The starting design was a helical minibinder of 80 residues, directed at the O(6)-alkylguanine repair protein YbaZ from Nevskiaceae. It had no well-defined position on the target, so none of its contacts could be assigned with confidence. All structures and binding outcomes described here came from computation rather than measurement.

Target sequence: MTRVPSKPITAADAYPLIFAVIRRIPRGKVASYAQIAYAAGLPGRARMVGRALADAGGAGPKLPWHRVINAQGRIALPRSSEAYVEQKSRLIAEGVLFEGDRVSFTRYGWKRGSAPVLD

Starting binder sequence: QSVLEEFEDFVEEYLERYQDDEAAEPLYALIRKMKRRESAGASELELLDALEREARYFPPRVRRSIERFVRRQRRRLRSQ

Predicted complex (target, then binder):
Amino acid sequence: MTRVPSKPITAADAYPLIFAVIRRIPRGKVASYAQIAYAAGLPGRARMVGRALADAGGAGPKLPWHRVINAQGRIALPRSSEAYVEQKSRLIAEGVLFEGDRVSFTRYGWKRGSAPVLD
Amino acid sequence: QSVLEEFEDFVEEYLERYQDDEAAEPLYALIRKMKRRESAGASELELLDALEREARYFPPRVRRSIERFVRRQRRRLRSQ
């Protein structure tokens, strides 16, 4: 009946859940760290999503890591980093427009992985 | 208690103290970058120099916190 774990989930046990959610973000859409955590069954664990992405690295499995941005609509990686440039380039190639350093969650936010968004 | 191990502890303490969850990915990525430098033969002082350079690209709170960490570690290494 109930499927709630009897023990707290460790970061390593959470990674497959997090990656499964990230793989479902459609091309041209973005999700925040908190959205991923919530959809993965880990509400309040946005830090763990960030750790999972960092541990996976940019050269890991075919993971659409570039579709994850912060809640303010900005890429969380430092602007000088190669990964920042790569993330921005991939999003632009998918048709995501940046207004300055921000992406509109109204236009590009993934609805399935977020709190309800009113039209 | 290497510089790298101390930096890992610093990152966990920073994230917990400030609840700065959005800094988590870049900070954990910086740990990975420093691990690669260490594996490539970087000395502890070279790691601290690299951390100081990387700090300049972070927002002010994170930047100042990394800079303080670097200063403390340099002091610690000199006292050995």

## Variant 1: Y28Q

With Y28Q in place, the binder was predicted to underperform the running best, which was still the starting design. The substitution replaced an aromatic ring on the binder's second helix with a flexible polar amide. Neither version settled reliably on the target, so contacts could not explain the difference. Tyr28 stayed.

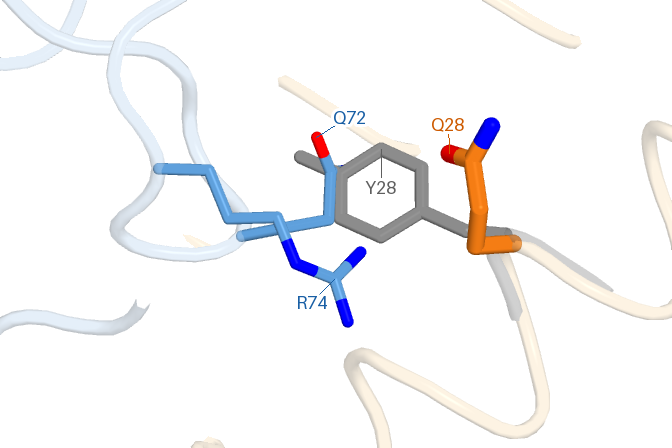
Y28Q near target Gln72 and Arg74, with the old binder laid onto the new pose, the old side chain in gray, the new one in orange and target residues in blue. Only one of the repeated predictions is pictured each time, with dashes for its possible hydrogen bonds; the discussion ignores those that don't recur across predictions.

## Variant 2: E25F

The modelled grip of the E25F variant on the target tightened. With glutamate at this second-helix position, the binder's placement had been uncertain. With phenylalanine it took a defined pose, the ring lying against target Tyr33, Gly50, Leu53, Ala54 and Leu77. These residues form a largely nonpolar pocket, where a ring is probably cheaper to bury than a carboxylate that must shed its water. E25F was carried forward.

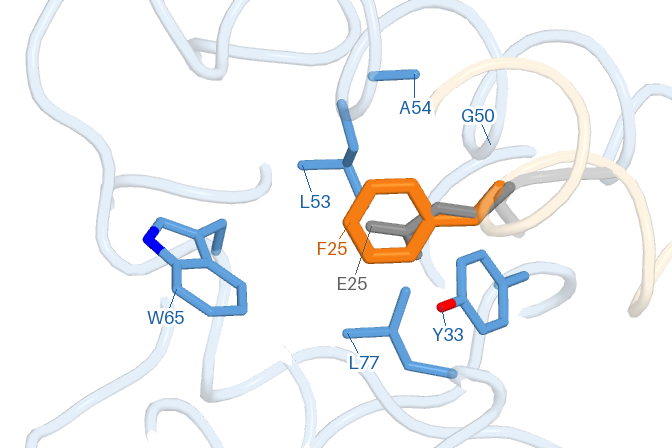
E25F among target Tyr33, Gly50, Leu53, Ala54, Trp65 and Leu77.

## Variant 3: Y57G

The Y57G variant was predicted to be a stronger binder than the running best. Tyr57, on the binder's third helix, had rested against Pro78 and Ser80 in a target loop, whereas glycine only grazed Pro78, Arg79 and Ser80. Reduced contact does not itself explain a gain. The bulky ring may have crowded the loop, or glycine may have let the end of the helix adjust. Y57G was kept.

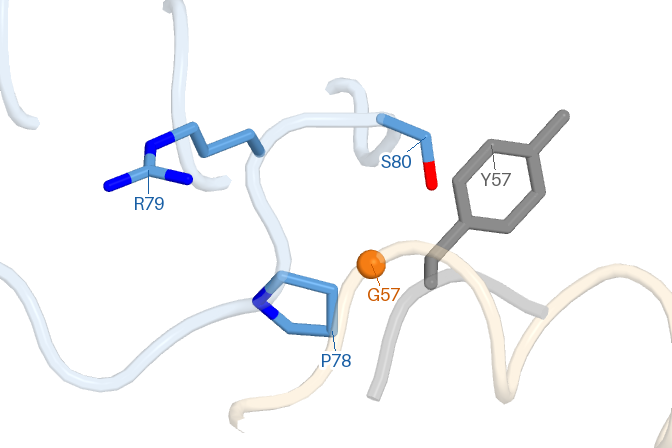
Y57G beside target Pro78, Arg79 and Ser80.

## Variant 4: F25T

For F25T, computed binding deteriorated versus the running best. Threonine touched target Tyr33 and Ala76 but no longer reached Gly50, Leu53, Ala54 or Leu77, and the pose shifted. Binder Tyr28 moved onto target Gly50 and Ala54, while binder Glu8 came close to the like-charged target Asp55.

The shift also broke the salt bridge from binder Glu16 to target Arg47, and parted binder Glu22 and Pro26 from target Asn70 and Leu77, respectively. A short, branched side chain apparently could not hold the helix in register. Phe25 was retained.

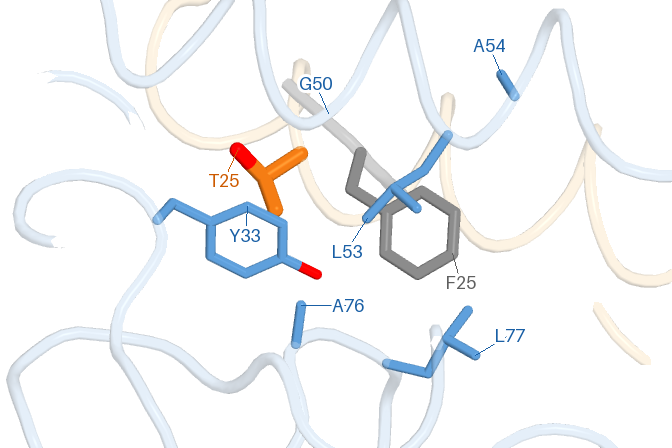
F25T with target Tyr33, Gly50, Leu53, Ala54, Ala76 and Leu77.

## Variant 5: F25A

With F25A in place, the binder fell short of the running best in the prediction. Of the ring's target partners, alanine kept only Tyr33. The binder moved much as it had with threonine: its Tyr28 settled on target Gly50 and Ala54, its Glu8 approached target Asp55, and its Glu16 and Glu22 let go of target Arg47 and Asn70. Since small polar and small nonpolar residues both lost ground, insufficient reach was the likely cause. F25A was dropped.

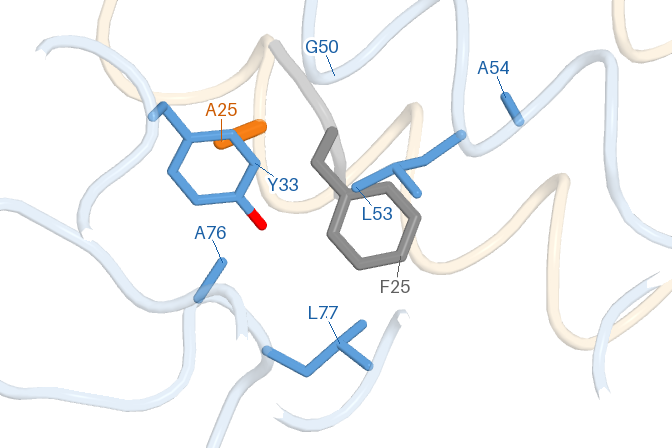
F25A with target Tyr33, Gly50, Leu53, Ala54, Ala76 and Leu77.

## Variant 6: P26L

The predicted grip of the P26L variant loosened sharply. Pro26, on the binder's second helix, had sat against target Ala76 and Leu77, and with leucine the binder could no longer be placed reliably. Hydrophobicity alone was evidently not enough. Proline's compact ring may have fitted the target loop better, or its constrained backbone may have shaped this part of the helix. Pro26 stayed.

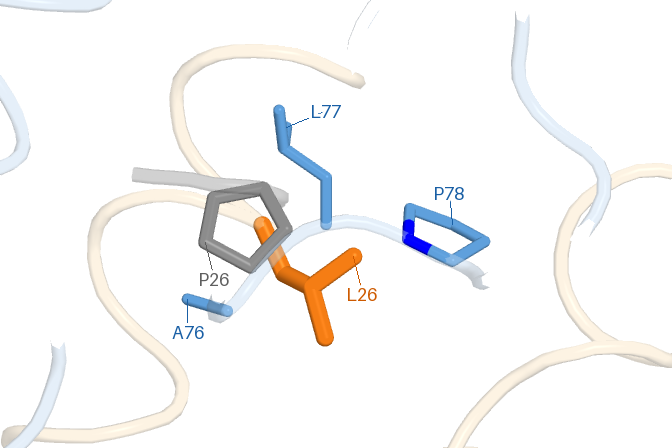
P26L next to target Ala76, Leu77 and Pro78.

## Variant 7: L15F and F25E

The variant carrying L15F and F25E was about level with the running best in predicted binding. On the binder's first helix, Leu15 had both leaned on target Arg47 and made a backbone hydrogen bond to it. Phe15 kept only the packing. Glu25 reached the same pocket residues as phenylalanine and added a hydrogen bond to target Tyr33. Elsewhere, binder Pro26 gained contact with target Pro78, and binder Glu16 lost its salt bridge to Arg47.

The pocket could therefore accommodate glutamate in this background, perhaps because its length and hydrogen bond offset the cost of burying a charge. The effects of the two substitutions could not be separated, and neither was carried forward.

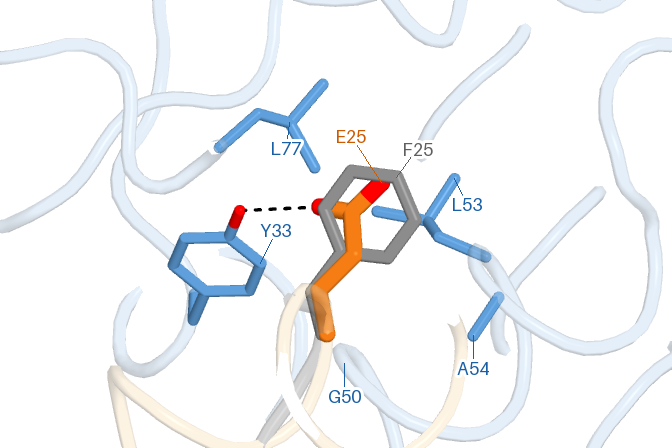
F25E among target Tyr33, Gly50, Leu53, Ala54 and Leu77.

## Variant 8: P26Q

With P26Q, modelled binding deteriorated greatly versus the running best. Proline's contacts with target Ala76 and Leu77 gave way to an uncertain placement of the whole binder. Glutamine and leucine differ in polarity yet fared alike, which suggested that proline's shape or backbone geometry was what mattered. The substitution was discarded.

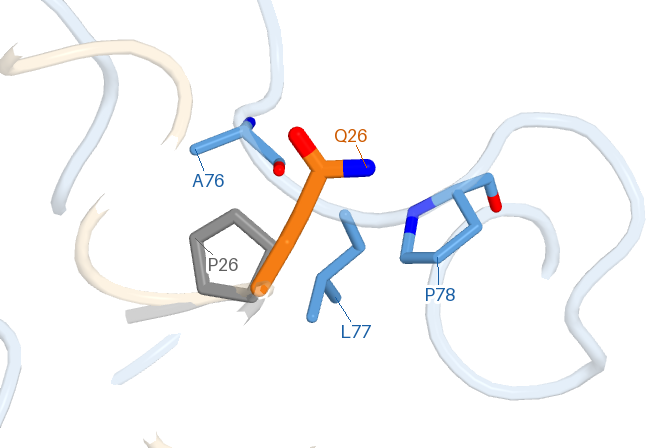
P26Q next to target Ala76, Leu77 and Pro78.

## Variant 9: D21Y

With D21Y in place, the binder was predicted to underperform the running best by a wide margin. Asp21, early in the binder's second helix, had lain against target Arg47 and formed a salt bridge with it. Tyrosine spread over target Ala34, Ala46 and Arg47 but offered no charge. Neither the broader contact nor a new salt bridge from binder Glu12 to Arg47 compensated, suggesting that a small acid suited this spot better than a ring. Asp21 was retained.

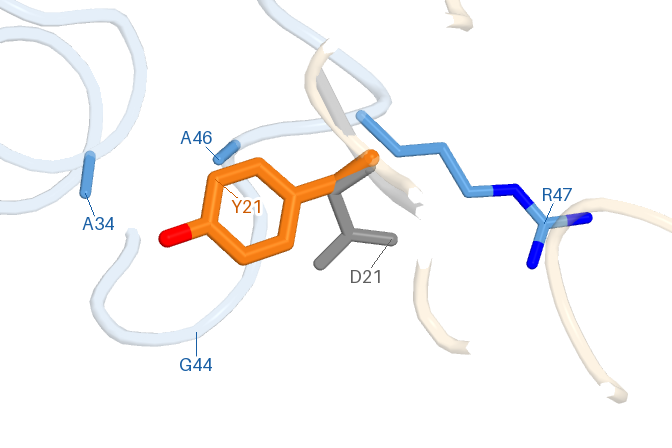
D21Y near target Ala34, Gly44, Ala46 and Arg47.

## Variant 10: D21K

The computed grip of the D21K variant loosened. Lysine gave up the salt bridge to target Arg47 and only brushed target Ala46 and Asp119, while binder Glu12 again paired with the arginine. The charge reversal cost less than tyrosine had, possibly because a flexible chain can turn aside more easily than a ring. The running best was unchanged.

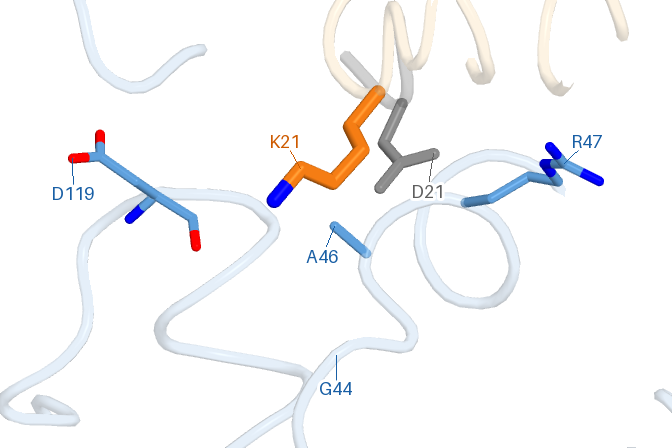
D21K near target Gly44, Ala46, Arg47 and Asp119.

## Variant 11: D21W

The D21W variant was predicted to be a far weaker binder than the running best. Where aspartate had paired with target Arg47, tryptophan left the binder without a dependable pose. Every replacement at this position had removed the negative charge, and the aromatic ones did most harm, so both charge and limited room probably played a part. Asp21 stayed.

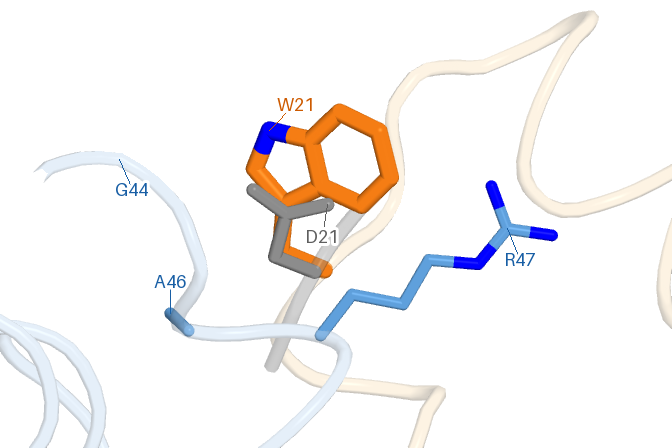
D21W near target Gly44, Ala46 and Arg47.

## Variant 12: F25W

For F25W, predicted binding deteriorated steeply versus the running best. Tryptophan still touched target Tyr33, Leu53, Ala54 and Leu77, and it reached Trp65 while losing Gly50. That exchange alone hardly explained so large a drop. The pocket plausibly had an upper size limit, with the larger indole unable to seat as closely against the target helix at Gly50. Phe25 was kept.

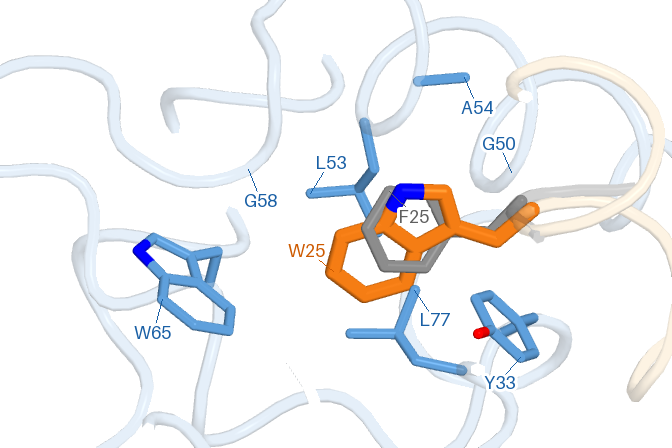
F25W among target Tyr33, Gly50, Leu53, Ala54, Gly58, Trp65 and Leu77.

## Variant 13: L15N

With L15N in place, the binder fell far behind the running best in computed binding. Leu15 had supplied packing and a backbone hydrogen bond to target Arg47, whereas the asparagine variant found no settled position. Arginine has a hydrocarbon stem as well as a charged tip, and a short polar amide probably supported it less well than leucine. L15N was not adopted.

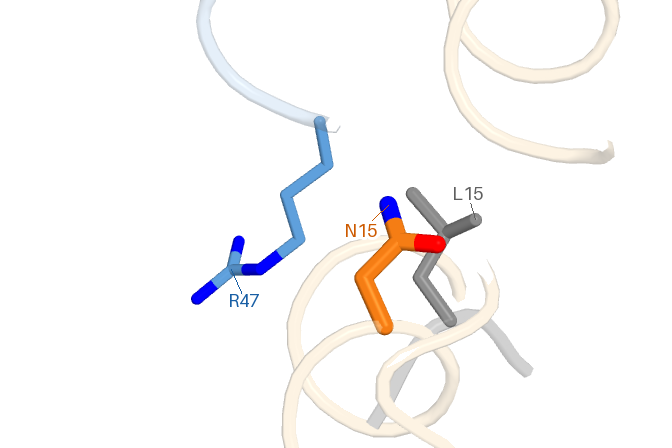
L15N beside target Arg47.

## Variant 14: E22L and F58Y

The modelled grip of the variant with E22L and F58Y loosened greatly. Glu22, on the binder's second helix, had rested on target Asn70 and hydrogen-bonded to the backbone of Ala71. Phe58, in a binder loop, had lain against target Pro78. After the substitutions, no pose could be trusted. Leucine cannot make that side-chain hydrogen bond, and tyrosine adds a hydroxyl to a nonpolar contact, so either or both could have been responsible. Neither was kept.

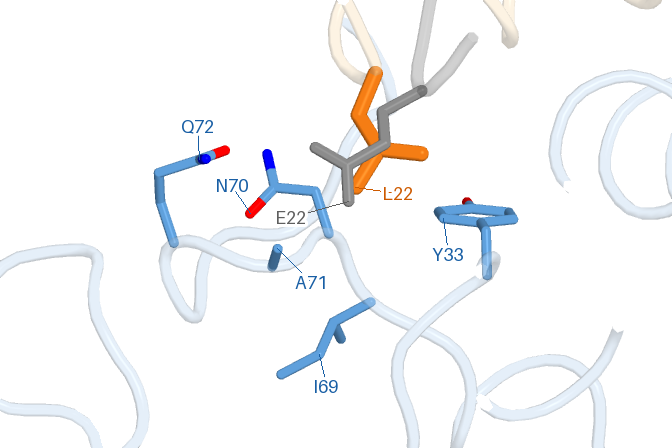
E22L near target Tyr33, Ile69, Asn70, Ala71 and Gln72, with the variant laid onto the earlier design's pose.

## Variant 15: V62T

The V62T variant was essentially no different from the running best in predicted binding. Neither valine nor threonine at this position on the binder's fourth helix made lasting contact with the target. The two are similar in shape, which may be why the added hydroxyl was tolerated. Val62 remained.

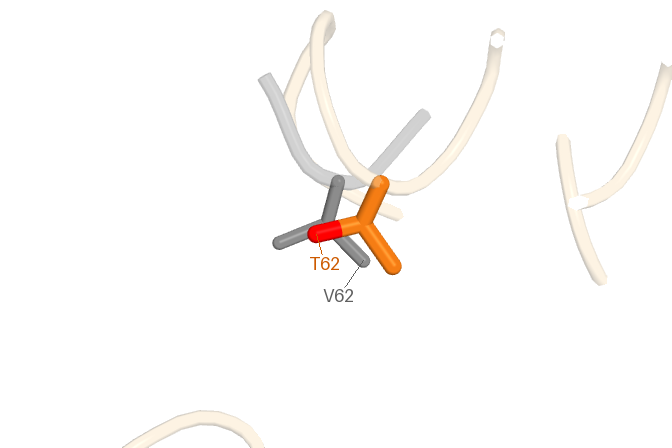
V62T, with no target residue close enough to be drawn.

## Variant 16: E22D

With E22D, computed binding improved over the running best. Aspartate kept the negative charge and the contact with target Asn70, but lacked glutamate's hydrogen bond to the backbone of target Ala71. The contacts offered no clear reason for the gain. A shorter side chain may have fitted beside Asn70 with less strain or less loss of freedom. E22D was carried forward.

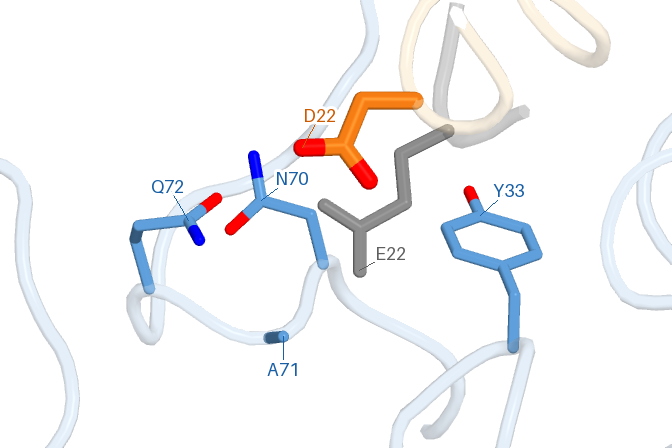
E22D near target Tyr33, Asn70, Ala71 and Gln72.

## Variant 17: E16D and A29L

With E16D and A29L in place, the binder was predicted to outperform the running best. On the first helix, Asp16 preserved the salt bridge to target Arg47. On the second, Leu29 packed against target Ala54, which alanine had scarcely reached. Binder Glu12 gained a salt bridge to Arg47 as binder Asp21 lost its own. Binder Pro26 also met target Pro78, and binder Arg32 hydrogen-bonded to the backbone of target Ala54.

Better nonpolar cover of Ala54 and the rearranged acids around Arg47 were both plausible contributors, but neither substitution was tested alone. Both were carried forward.

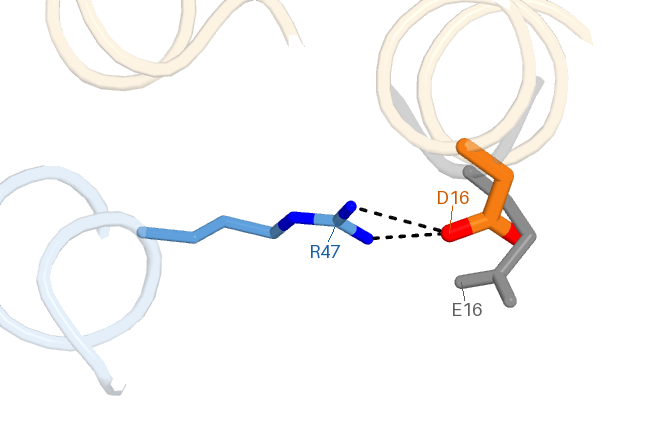
E16D beside target Arg47.

## Variant 18: L15Y

The predicted grip of the L15Y variant loosened. Tyrosine still lay against target Arg47, but the backbone hydrogen bond was gone, and a new contact between binder Phe25 and target Trp65 did not make up the difference. The same bond had been missing in the earlier variant containing Phe15, although that pair of substitutions came out level. A ring here may have nudged the arginine away from the binder's backbone. Leu15 stayed.

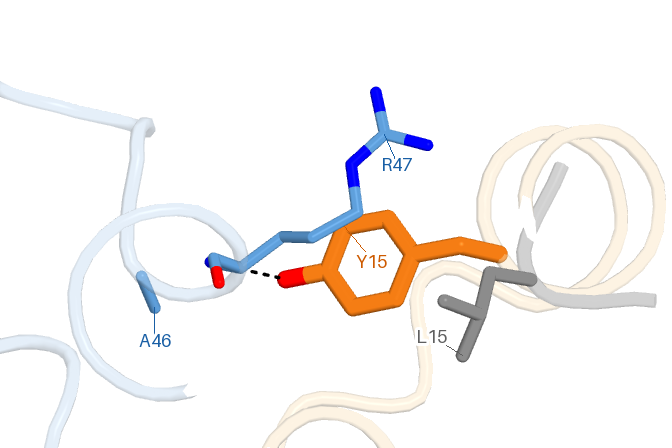
L15Y beside target Ala46 and Arg47.

## Variant 19: F58K

The F58K variant was computed to be a much weaker binder than the running best. Phenylalanine had packed against target Pro78, which lysine only skimmed, and binder Pro26 also lost its contacts with target Leu77 and Pro78. Aromatic rings stack well on proline, so Phe58 probably helped hold this target loop against the binder in a way that a flexible, charged chain could not. Phe58 was retained.

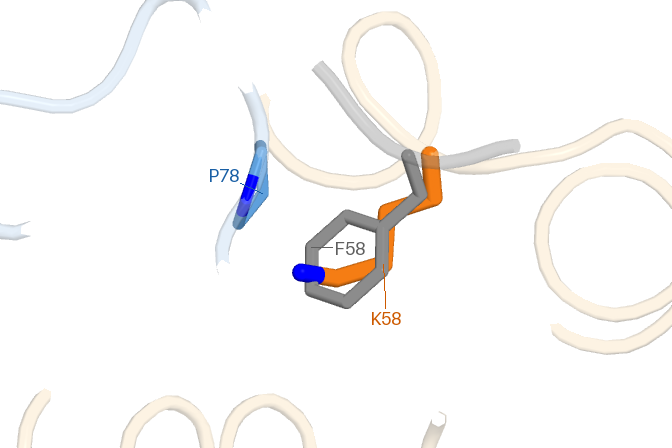
F58K beside target Pro78.

## The resulting design

The best design overall was variant 17, which combined E16D, E22D, E25F, A29L and Y57G. It was predicted to bind far better than the starting design, and its interface was modelled with confidence.

Final binder sequence: QSVLEEFEDFVEEYLDRYQDDDAAFPLYLLIRKMKRRESAGASELELLDALEREARGFPPRVRRSIERFVRRQRRRLRSQ

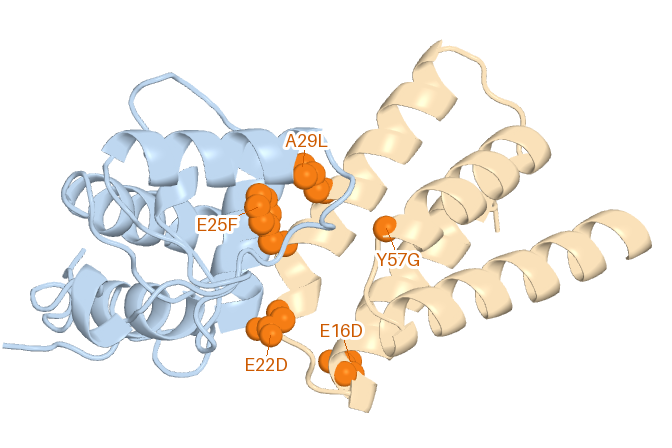
The whole final complex, with the target in pale blue, the binder in pale orange and the side chains that differ from the start as orange spheres.

## What the target wants from a binder

The predictions favored a second helix centered on binder Phe25, which filled the pocket formed by target Tyr33, Gly50, Leu53, Ala54 and Leu77. Alanine and threonine appeared too small there and tryptophan too large. Glutamate trailed phenylalanine in the direct comparison, though it drew level in a later background alongside L15F. Further along that helix, binder Tyr28 lay against target Arg47 and Arg51, binder Leu29 covered target Ala54, and binder Arg32 met target Ala54 and Asp55.

Around target Arg47, the favored arrangement combined nonpolar packing from binder Leu15 and Ala24 with salt bridges from binder Glu12 and Asp16. Short acids were also preferred at binder positions 21 and 22. In the final model, Asp21 rested on target Ala46 without its earlier salt bridge, and Asp22 hydrogen-bonded to target Asn70.

Along the target loop from Ala76 to Ser80, the predictions favored proline at binder position 26, phenylalanine at 58 and glycine over tyrosine at 57. They weighed most heavily against replacing Pro26, or placing a large aromatic at 21, tryptophan at 25, asparagine at 15 or lysine at 58, and against the pairing of E22L with F58Y.